Interviewer: We start with a nanobody against a DUF1659 domain-containing protein from Bacilli.

The target is: MANVDFKEAVVRLTYDAGLTQDGKMIKKAKTYRNVKQTATADQLSELTGILSSFSSFPIIAAEKIETGNIQN

The starting design is: QVQLVESGGGLVQAGGSLRLSCAASGSPSSPNIRGWYRQAPGKQRELVAVIILDIVTDYADSVEGRSTISSDNAKNTVYLQLSSLKPEDTAVYYCNANPGIEHFKRDDEDYWGQGTQVTVSS

Predicted complex (target, then binder):
Amino acid sequence: MANVDFKEAVVRLTYDAGLTQDGKMIKKAKTYRNVKQTATADQLSELTGILSSFSSFPIIAAEKIETGNIQN
Amino acid sequence: QVQLVESGGGLVQAGGSLRLSCAASGSPSSPNIRGWYRQAPGKQRELVAVIILDIVTDYADSVEGRSTISSDNAKNTVYLQLSSLKPEDTAVYYCNANPGIEHFKRDDEDYWGQGTQVTVSS
């Protein structure tokens, strides 16, 4: 029977890092690895608040990315 | 009123392992942000590892894959496990705690321990 086993979870924050000389938005990302599989949505929301305080750039996206191993 | 006390440092041969402990007293609740920093002579203090809300960890590139930060909130203690130690890991290791989101940047300061020496011989 096939299965998908948890491998890892990360949180990725995307920041508005200003504009190029041509006026296009510069986006920068920071990824925080080793996120617990059991983290709840409330915990992840609080986490993004804490992580955003580490940067002077405004956050424009916060994502949880989960990876699984496909087993047969 | 929070006091942080590091322990577990010492002399170790290259390739060896150490577990550092940081016990907090003076508050029953665990701070939202806890971490380990280190400072070698003549260098700036640098981040080694941080644990946030007990749900995410992050590590400096220099120790990625060779270190693990963890917590035991029942003991108000944070651990740093270092393995595959190198002479360049020689430094004073400091534990740090920050309460988190509220007014921590206005009138709150980080809490720091006094440090524990780690010496890695070749």
């Amino acid at each position: 029977m096939a299965n998908v086993d948890f491998k890892e979870a990360v949180v990725r924050l995307t920041y508005d890092a200003g504009l190029t000389q041509d006026g296009k938005m510069i986006k920068k990302a920071k990824t925080y690895r080793n996120v617990k599989q059991t983290a709840t949505a409330d915990q992840l929301s609080e986490l993004t608040g804490i992580l955003s305080s580490f940067s002077s750039f405004p956050i424009i996206a916060a994502e949880k990315i989960e990876t699984g191993n496909i087993q047969n | 009123q929070v006091q942080l006390v590091e322990s577990g440092g010492g002399l170790v041969q290259a390739g060896g392992s150490l577990r550092l402990s940081c016990a907090a007293s003076g508050s029953p609740s665990s701070p939202n942000i806890r971490g380990w920093y280190r400072q070698a002579p003549g260098k700036q203090r640098e981040l080694v590892a941080v644990i946030i809300l007990d749900i995410v960890t992050d590590y400096a590139d220099s120790v990625e894959g060779r270190s693990t930060i963890s917590s035991d909130n029942a003991k108000n203690t944070v651990y740093l496990q270092l393995s595959s130690l190198k002479p360049e890991d020689t430094a004073v290791y400091y534990c740090n705690a920050n309460p988190g989101i509220e007014h921590f940047k206005r009138d709150d300061e980080d809490y720091w321990g006094q440090g524990t020496q780690v010496t890695v011989s070749s």

How does it sit?

Designer: Mostly on its CDR2 loop, numbering sequentially rather than by an antibody scheme. Binder I52, L53 and I55, with N32 and I33 from CDR1, cover a helical target surface including L47, I50 and F54. Binder residues 54 to 58 follow the target's K30 to K36 stretch, making hydrogen bonds and a salt bridge. All structures and binding effects here are computed, not measured.

Interviewer: Suppose the first trial swaps E to P at binder position 102, in CDR3. Is that an upgrade?

Designer: Yes, a predicted upgrade, and it becomes the baseline. E102 has no lasting contact, whereas proline rests against target G49 and I50. Binder H103 also settles onto G49, forming a backbone hydrogen bond. Proline's rigid ring may steady the loop where glycine leaves room.

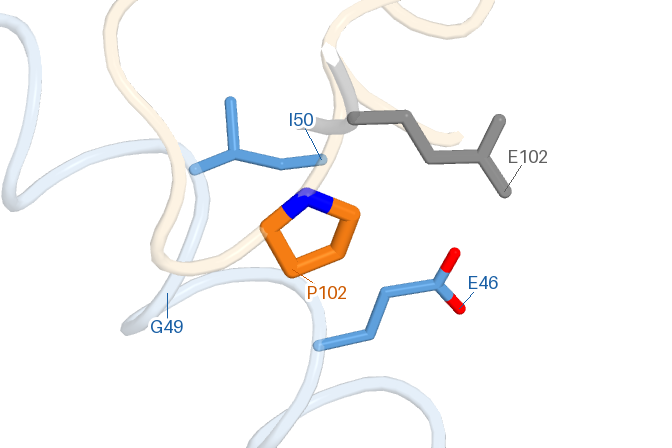
E to P at position 102 near target E46, G49 and I50, old binder overlaid on the new pose, with the old side chain gray, the new orange and target residues blue. Only one of the repeated predictions is pictured each time, with dashes for its possible hydrogen bonds; the text follows the consensus of the predictions, so the two can differ.

Interviewer: Does I to D at position 55 bind more tightly than the baseline?

Designer: No, it is predicted to bind far less tightly. I55 lies against target A39, Q43 and L47, its backbone bonded to K36. With aspartate, no reliable placement emerges, plausibly because burying a charge there is costly.

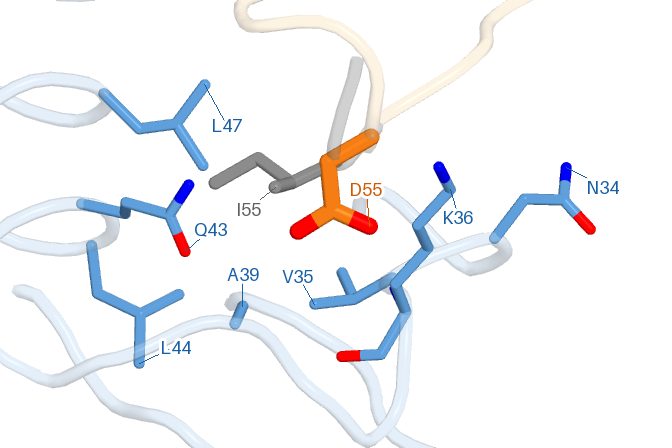
I to D at position 55, overlaid on the earlier pose near target K36, A39, Q43 and L47.

Interviewer: Does V to T at position 56 lose affinity?

Designer: Yes, predicted affinity falls. Valine touches target Y32, V35 and L47. Threonine keeps only L47 and adds a hydrogen bond to the target's R33 backbone. Binder I52 gains target L51, but H103 leaves G49. The new bond apparently cannot repay the lost packing.

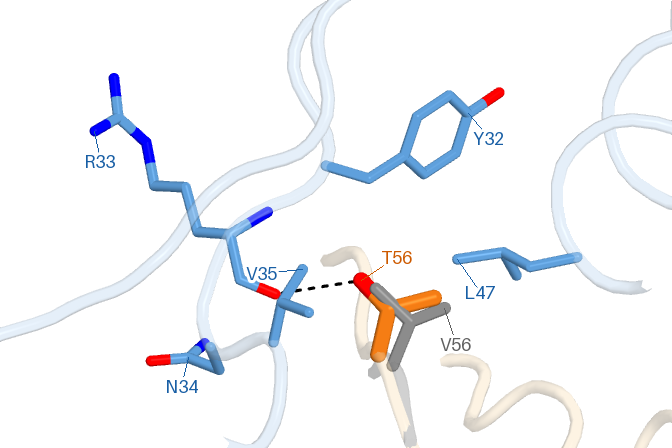
V to T at position 56, with target Y32, R33, V35 and L47.

Interviewer: Is I to V at position 52 likely to make the binder stickier?

Designer: No, it is predicted to be far less sticky. Isoleucine meets target L47, I50 and F54, while the valine variant finds no convincing pose. One carbon fewer may leave this hydrophobic patch underfilled.

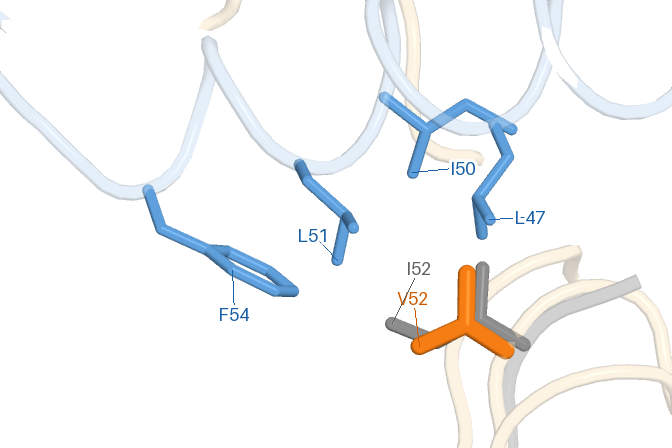
I to V at position 52, with target L47, I50, L51 and F54.

Interviewer: Would I to L at position 55 be an upgrade?

Designer: No, a predicted downgrade. Leucine keeps the bond to target K36 and still touches A39, Q43 and L47, so the contacts don't explain it. Isoleucine's branching near the backbone may fit better.

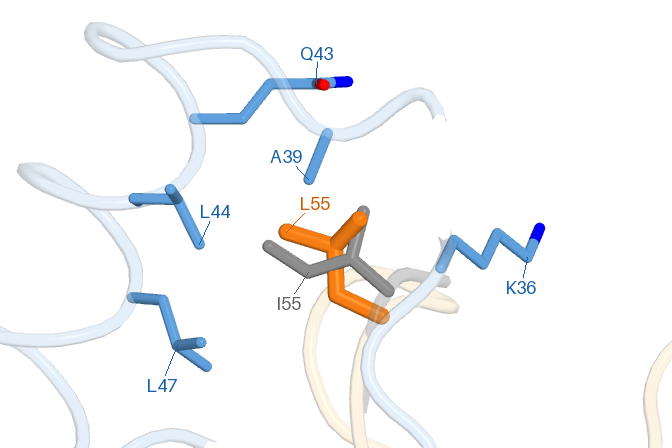
I to L at position 55, with target K36, A39, Q43 and L47.

Interviewer: Does D to I at position 58 tighten binding?

Designer: No, predicted binding is about the same, so the baseline stays. Isoleucine still touches target Y32 but gives up the salt bridge to K30. Binder I55 gains target L44, while V56 loses Y32 and H103 loses G49. The salt bridge looks dispensable.

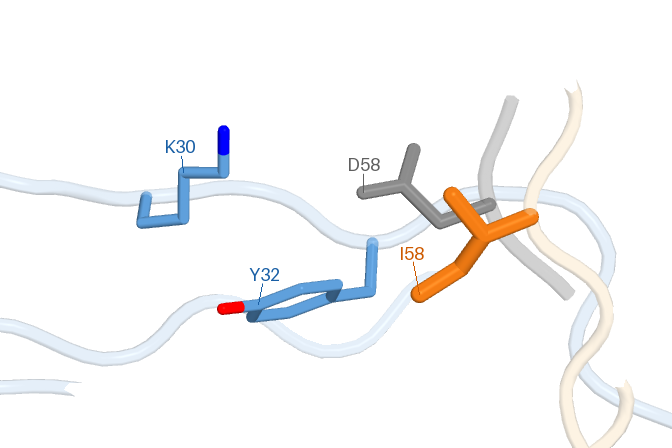
D to I at position 58, with target K30 and Y32.

Interviewer: Does R to Q at position 106, in CDR3, cost affinity?

Designer: Yes, the model expects a loss. Arginine only grazes target S53 and F54, and glutamine makes no lasting contact. Binder H103 lets go of G49, though that also happens in the previous trial without a net penalty, so the cause is uncertain.

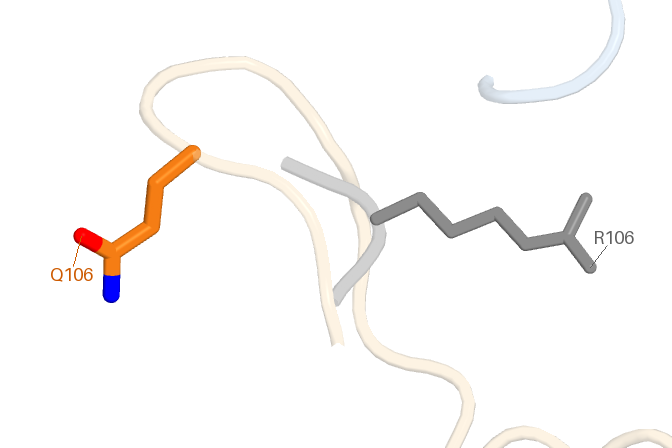
R to Q at position 106, old binder overlaid on the new pose, with no target residue close enough to draw.

Interviewer: Is I to Q at position 55 likely to be stickier?

Designer: No, far less sticky by prediction. Isoleucine's fit against target A39, Q43 and L47 gives way to no dependable pose. Glutamine is uncharged, so polarity alone seems poorly tolerated here.

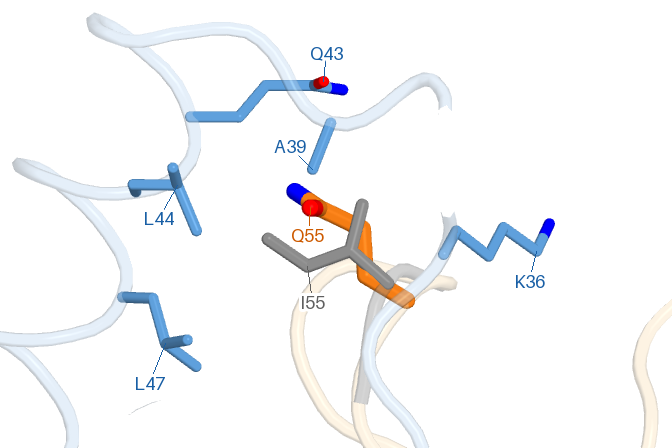
I to Q at position 55, overlaid on the earlier pose near target K36, A39, Q43 and L47.

Interviewer: Suppose we swap I to Y at position 101. An upgrade?

Designer: No, more of a wash in the predictions, and it isn't kept. Isoleucine has no stable contact, and tyrosine merely brushes target I50. The ring seems too peripheral to help.

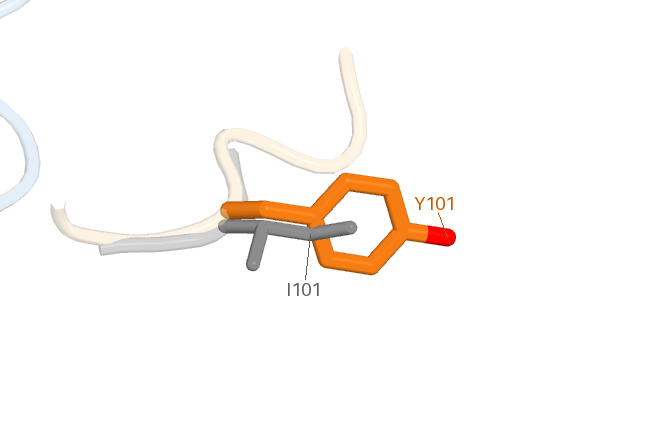
I to Y at position 101, with no target residue close enough to draw.

Interviewer: Does L to I at position 53 bind more tightly?

Designer: No, less tightly, the model suggests. Leucine spans target E46, L47 and I50; isoleucine misses I50, and binder I52 loses F54. A new salt bridge from framework E64 to target R33 apparently doesn't offset the thinner hydrophobic cover.

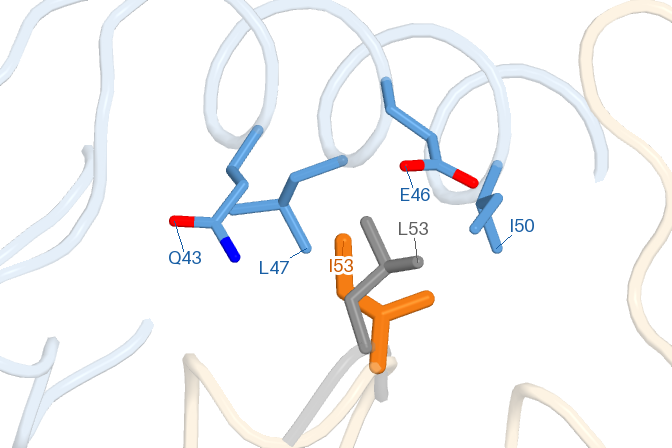
L to I at position 53, with target E46, L47 and I50.

Interviewer: Does V to H at position 56 lose affinity?

Designer: No, it gains predicted affinity and becomes the baseline. Histidine keeps valine's contacts with target Y32 and L47 and hydrogen-bonds to the R33 backbone, although the V35 contact and binder D58's salt bridge disappear. Threonine makes that bond too but loses Y32, so the advantage may lie in a ring that bonds and packs at once.

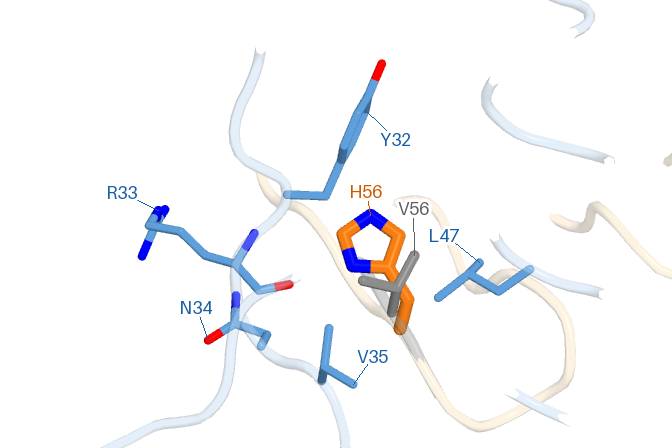
V to H at position 56, with target Y32, R33, V35 and L47.

Interviewer: Is F to Y at position 104 likely to add stickiness?

Designer: No, predicted binding is essentially unchanged, and phenylalanine stays. Both rings just skim target S53, and the added hydroxyl gains no evident partner.

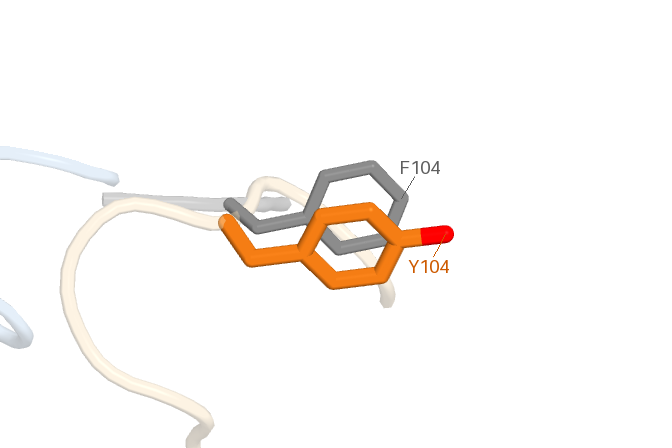
F to Y at position 104, with no target residue close enough to draw.

Interviewer: Would I to W at position 52 be an upgrade?

Designer: No, a large predicted downgrade. Tryptophan keeps target L47, I50 and F54 and adds L51, so lost contacts aren't the explanation. Its bulk may strain the fit.

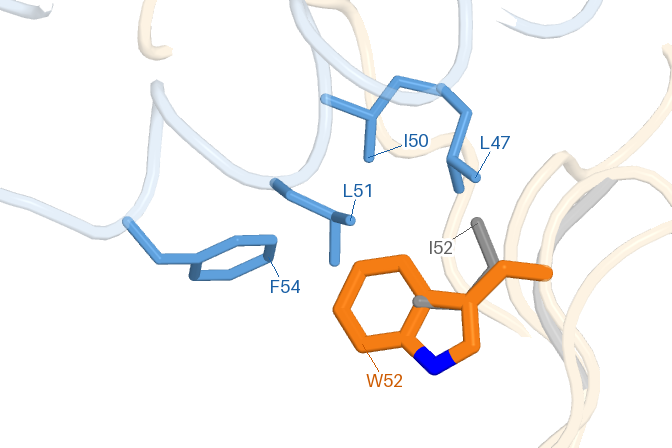
I to W at position 52, with target L47, I50, L51 and F54.

Interviewer: With H56 in place, does I to Q at position 55 bind more tightly than the baseline?

Designer: No, again far less tightly in the model. Here isoleucine nestles among target K36, A39, Q43, L44 and L47, and glutamine leaves the binder without a credible placement. The apparent need for a nonpolar side chain persists.

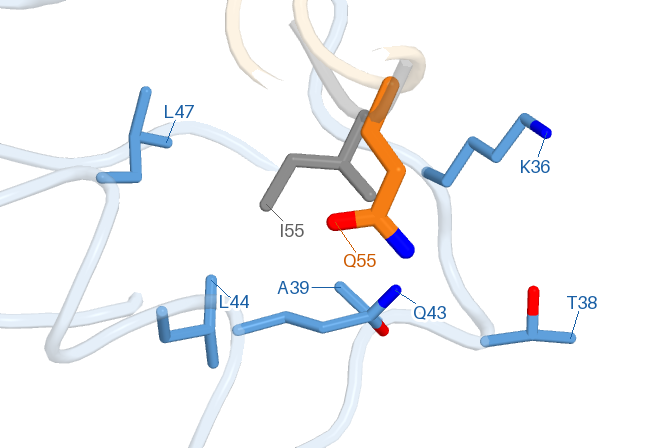
I to Q at position 55, overlaid on the earlier pose near target K36, A39, Q43, L44 and L47.

Interviewer: Does I to L at position 52 sacrifice affinity?

Designer: Yes, computed affinity drops. Leucine keeps target L47 and I50 but trades F54 for L51. In CDR1, binder N32 loses I50 and I33 loses F54. With smaller, larger and equal-sized replacements all faring worse, isoleucine's particular shape seems to matter.

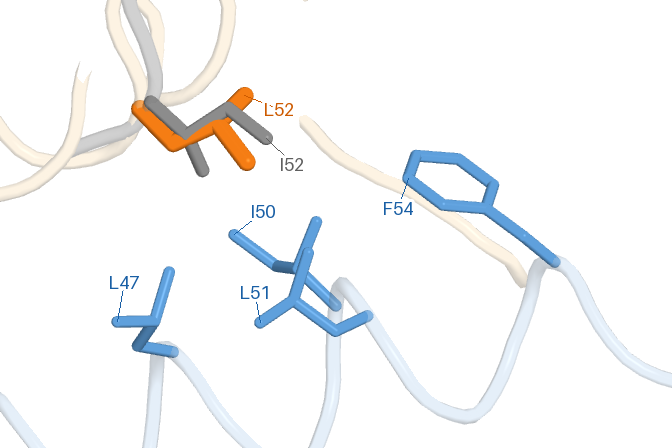
I to L at position 52, with target L47, I50, L51 and F54.

Interviewer: Is L to E at position 53 likely to be stickier?

Designer: No, far less sticky by prediction. Glutamate loses leucine's hold on target L47 and I50, lying instead against Q43 and E46, whose negative charge probably repels it. Binder I33 and I52 also lose F54.

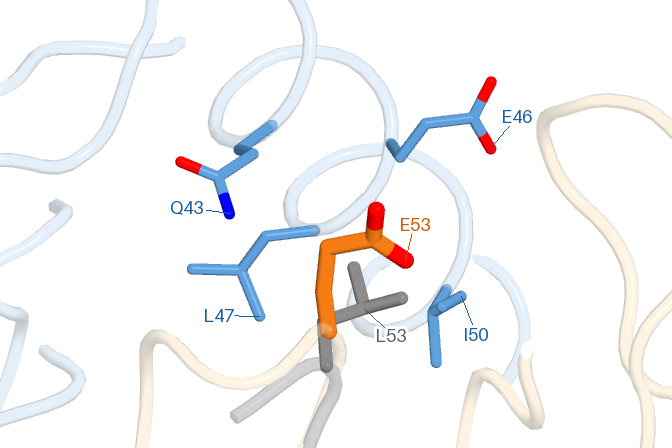
L to E at position 53, with target Q43, E46, L47 and I50.

Interviewer: Which design comes out best?

Designer: The one carrying E to P at position 102 and V to H at position 56. It is predicted to bind far better than the start, with moderate confidence in its interface.

Its sequence is: QVQLVESGGGLVQAGGSLRLSCAASGSPSSPNIRGWYRQAPGKQRELVAVIILDIHTDYADSVEGRSTISSDNAKNTVYLQLSSLKPEDTAVYYCNANPGIPHFKRDDEDYWGQGTQVTVSS

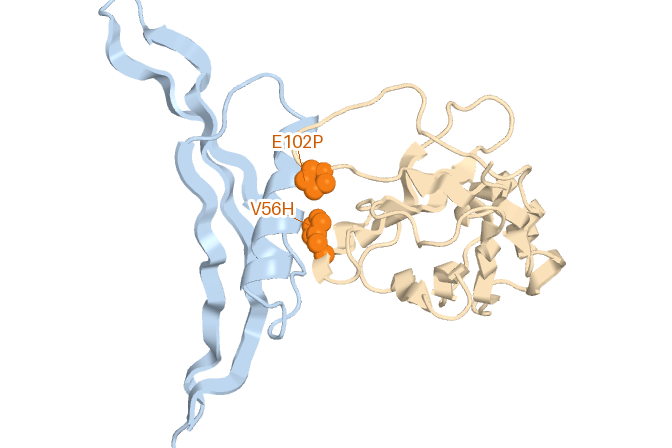
The final complex, target pale blue and binder pale orange, with side chains that differ from the start as orange spheres.

Interviewer: What does this target want from a binder?

Designer: The predictions favor closely fitted aliphatic side chains over target L47, I50 and F54, through binder I52 and L53 with support from I33. They favor isoleucine at 55, anchored by its backbone to target K36. Position 56 does best with histidine, meeting both target Y32 and the R33 backbone, and proline at 102 brings CDR3 against G49 and I50. The changes tried at 58, 101 and 104 matter little, while 106 prefers arginine to glutamine. The predictions argue against polar residues at 55, negative charge at 53 beside target E46, and resizing 52. At those three positions, even exchanging leucine and isoleucine carries a predicted cost.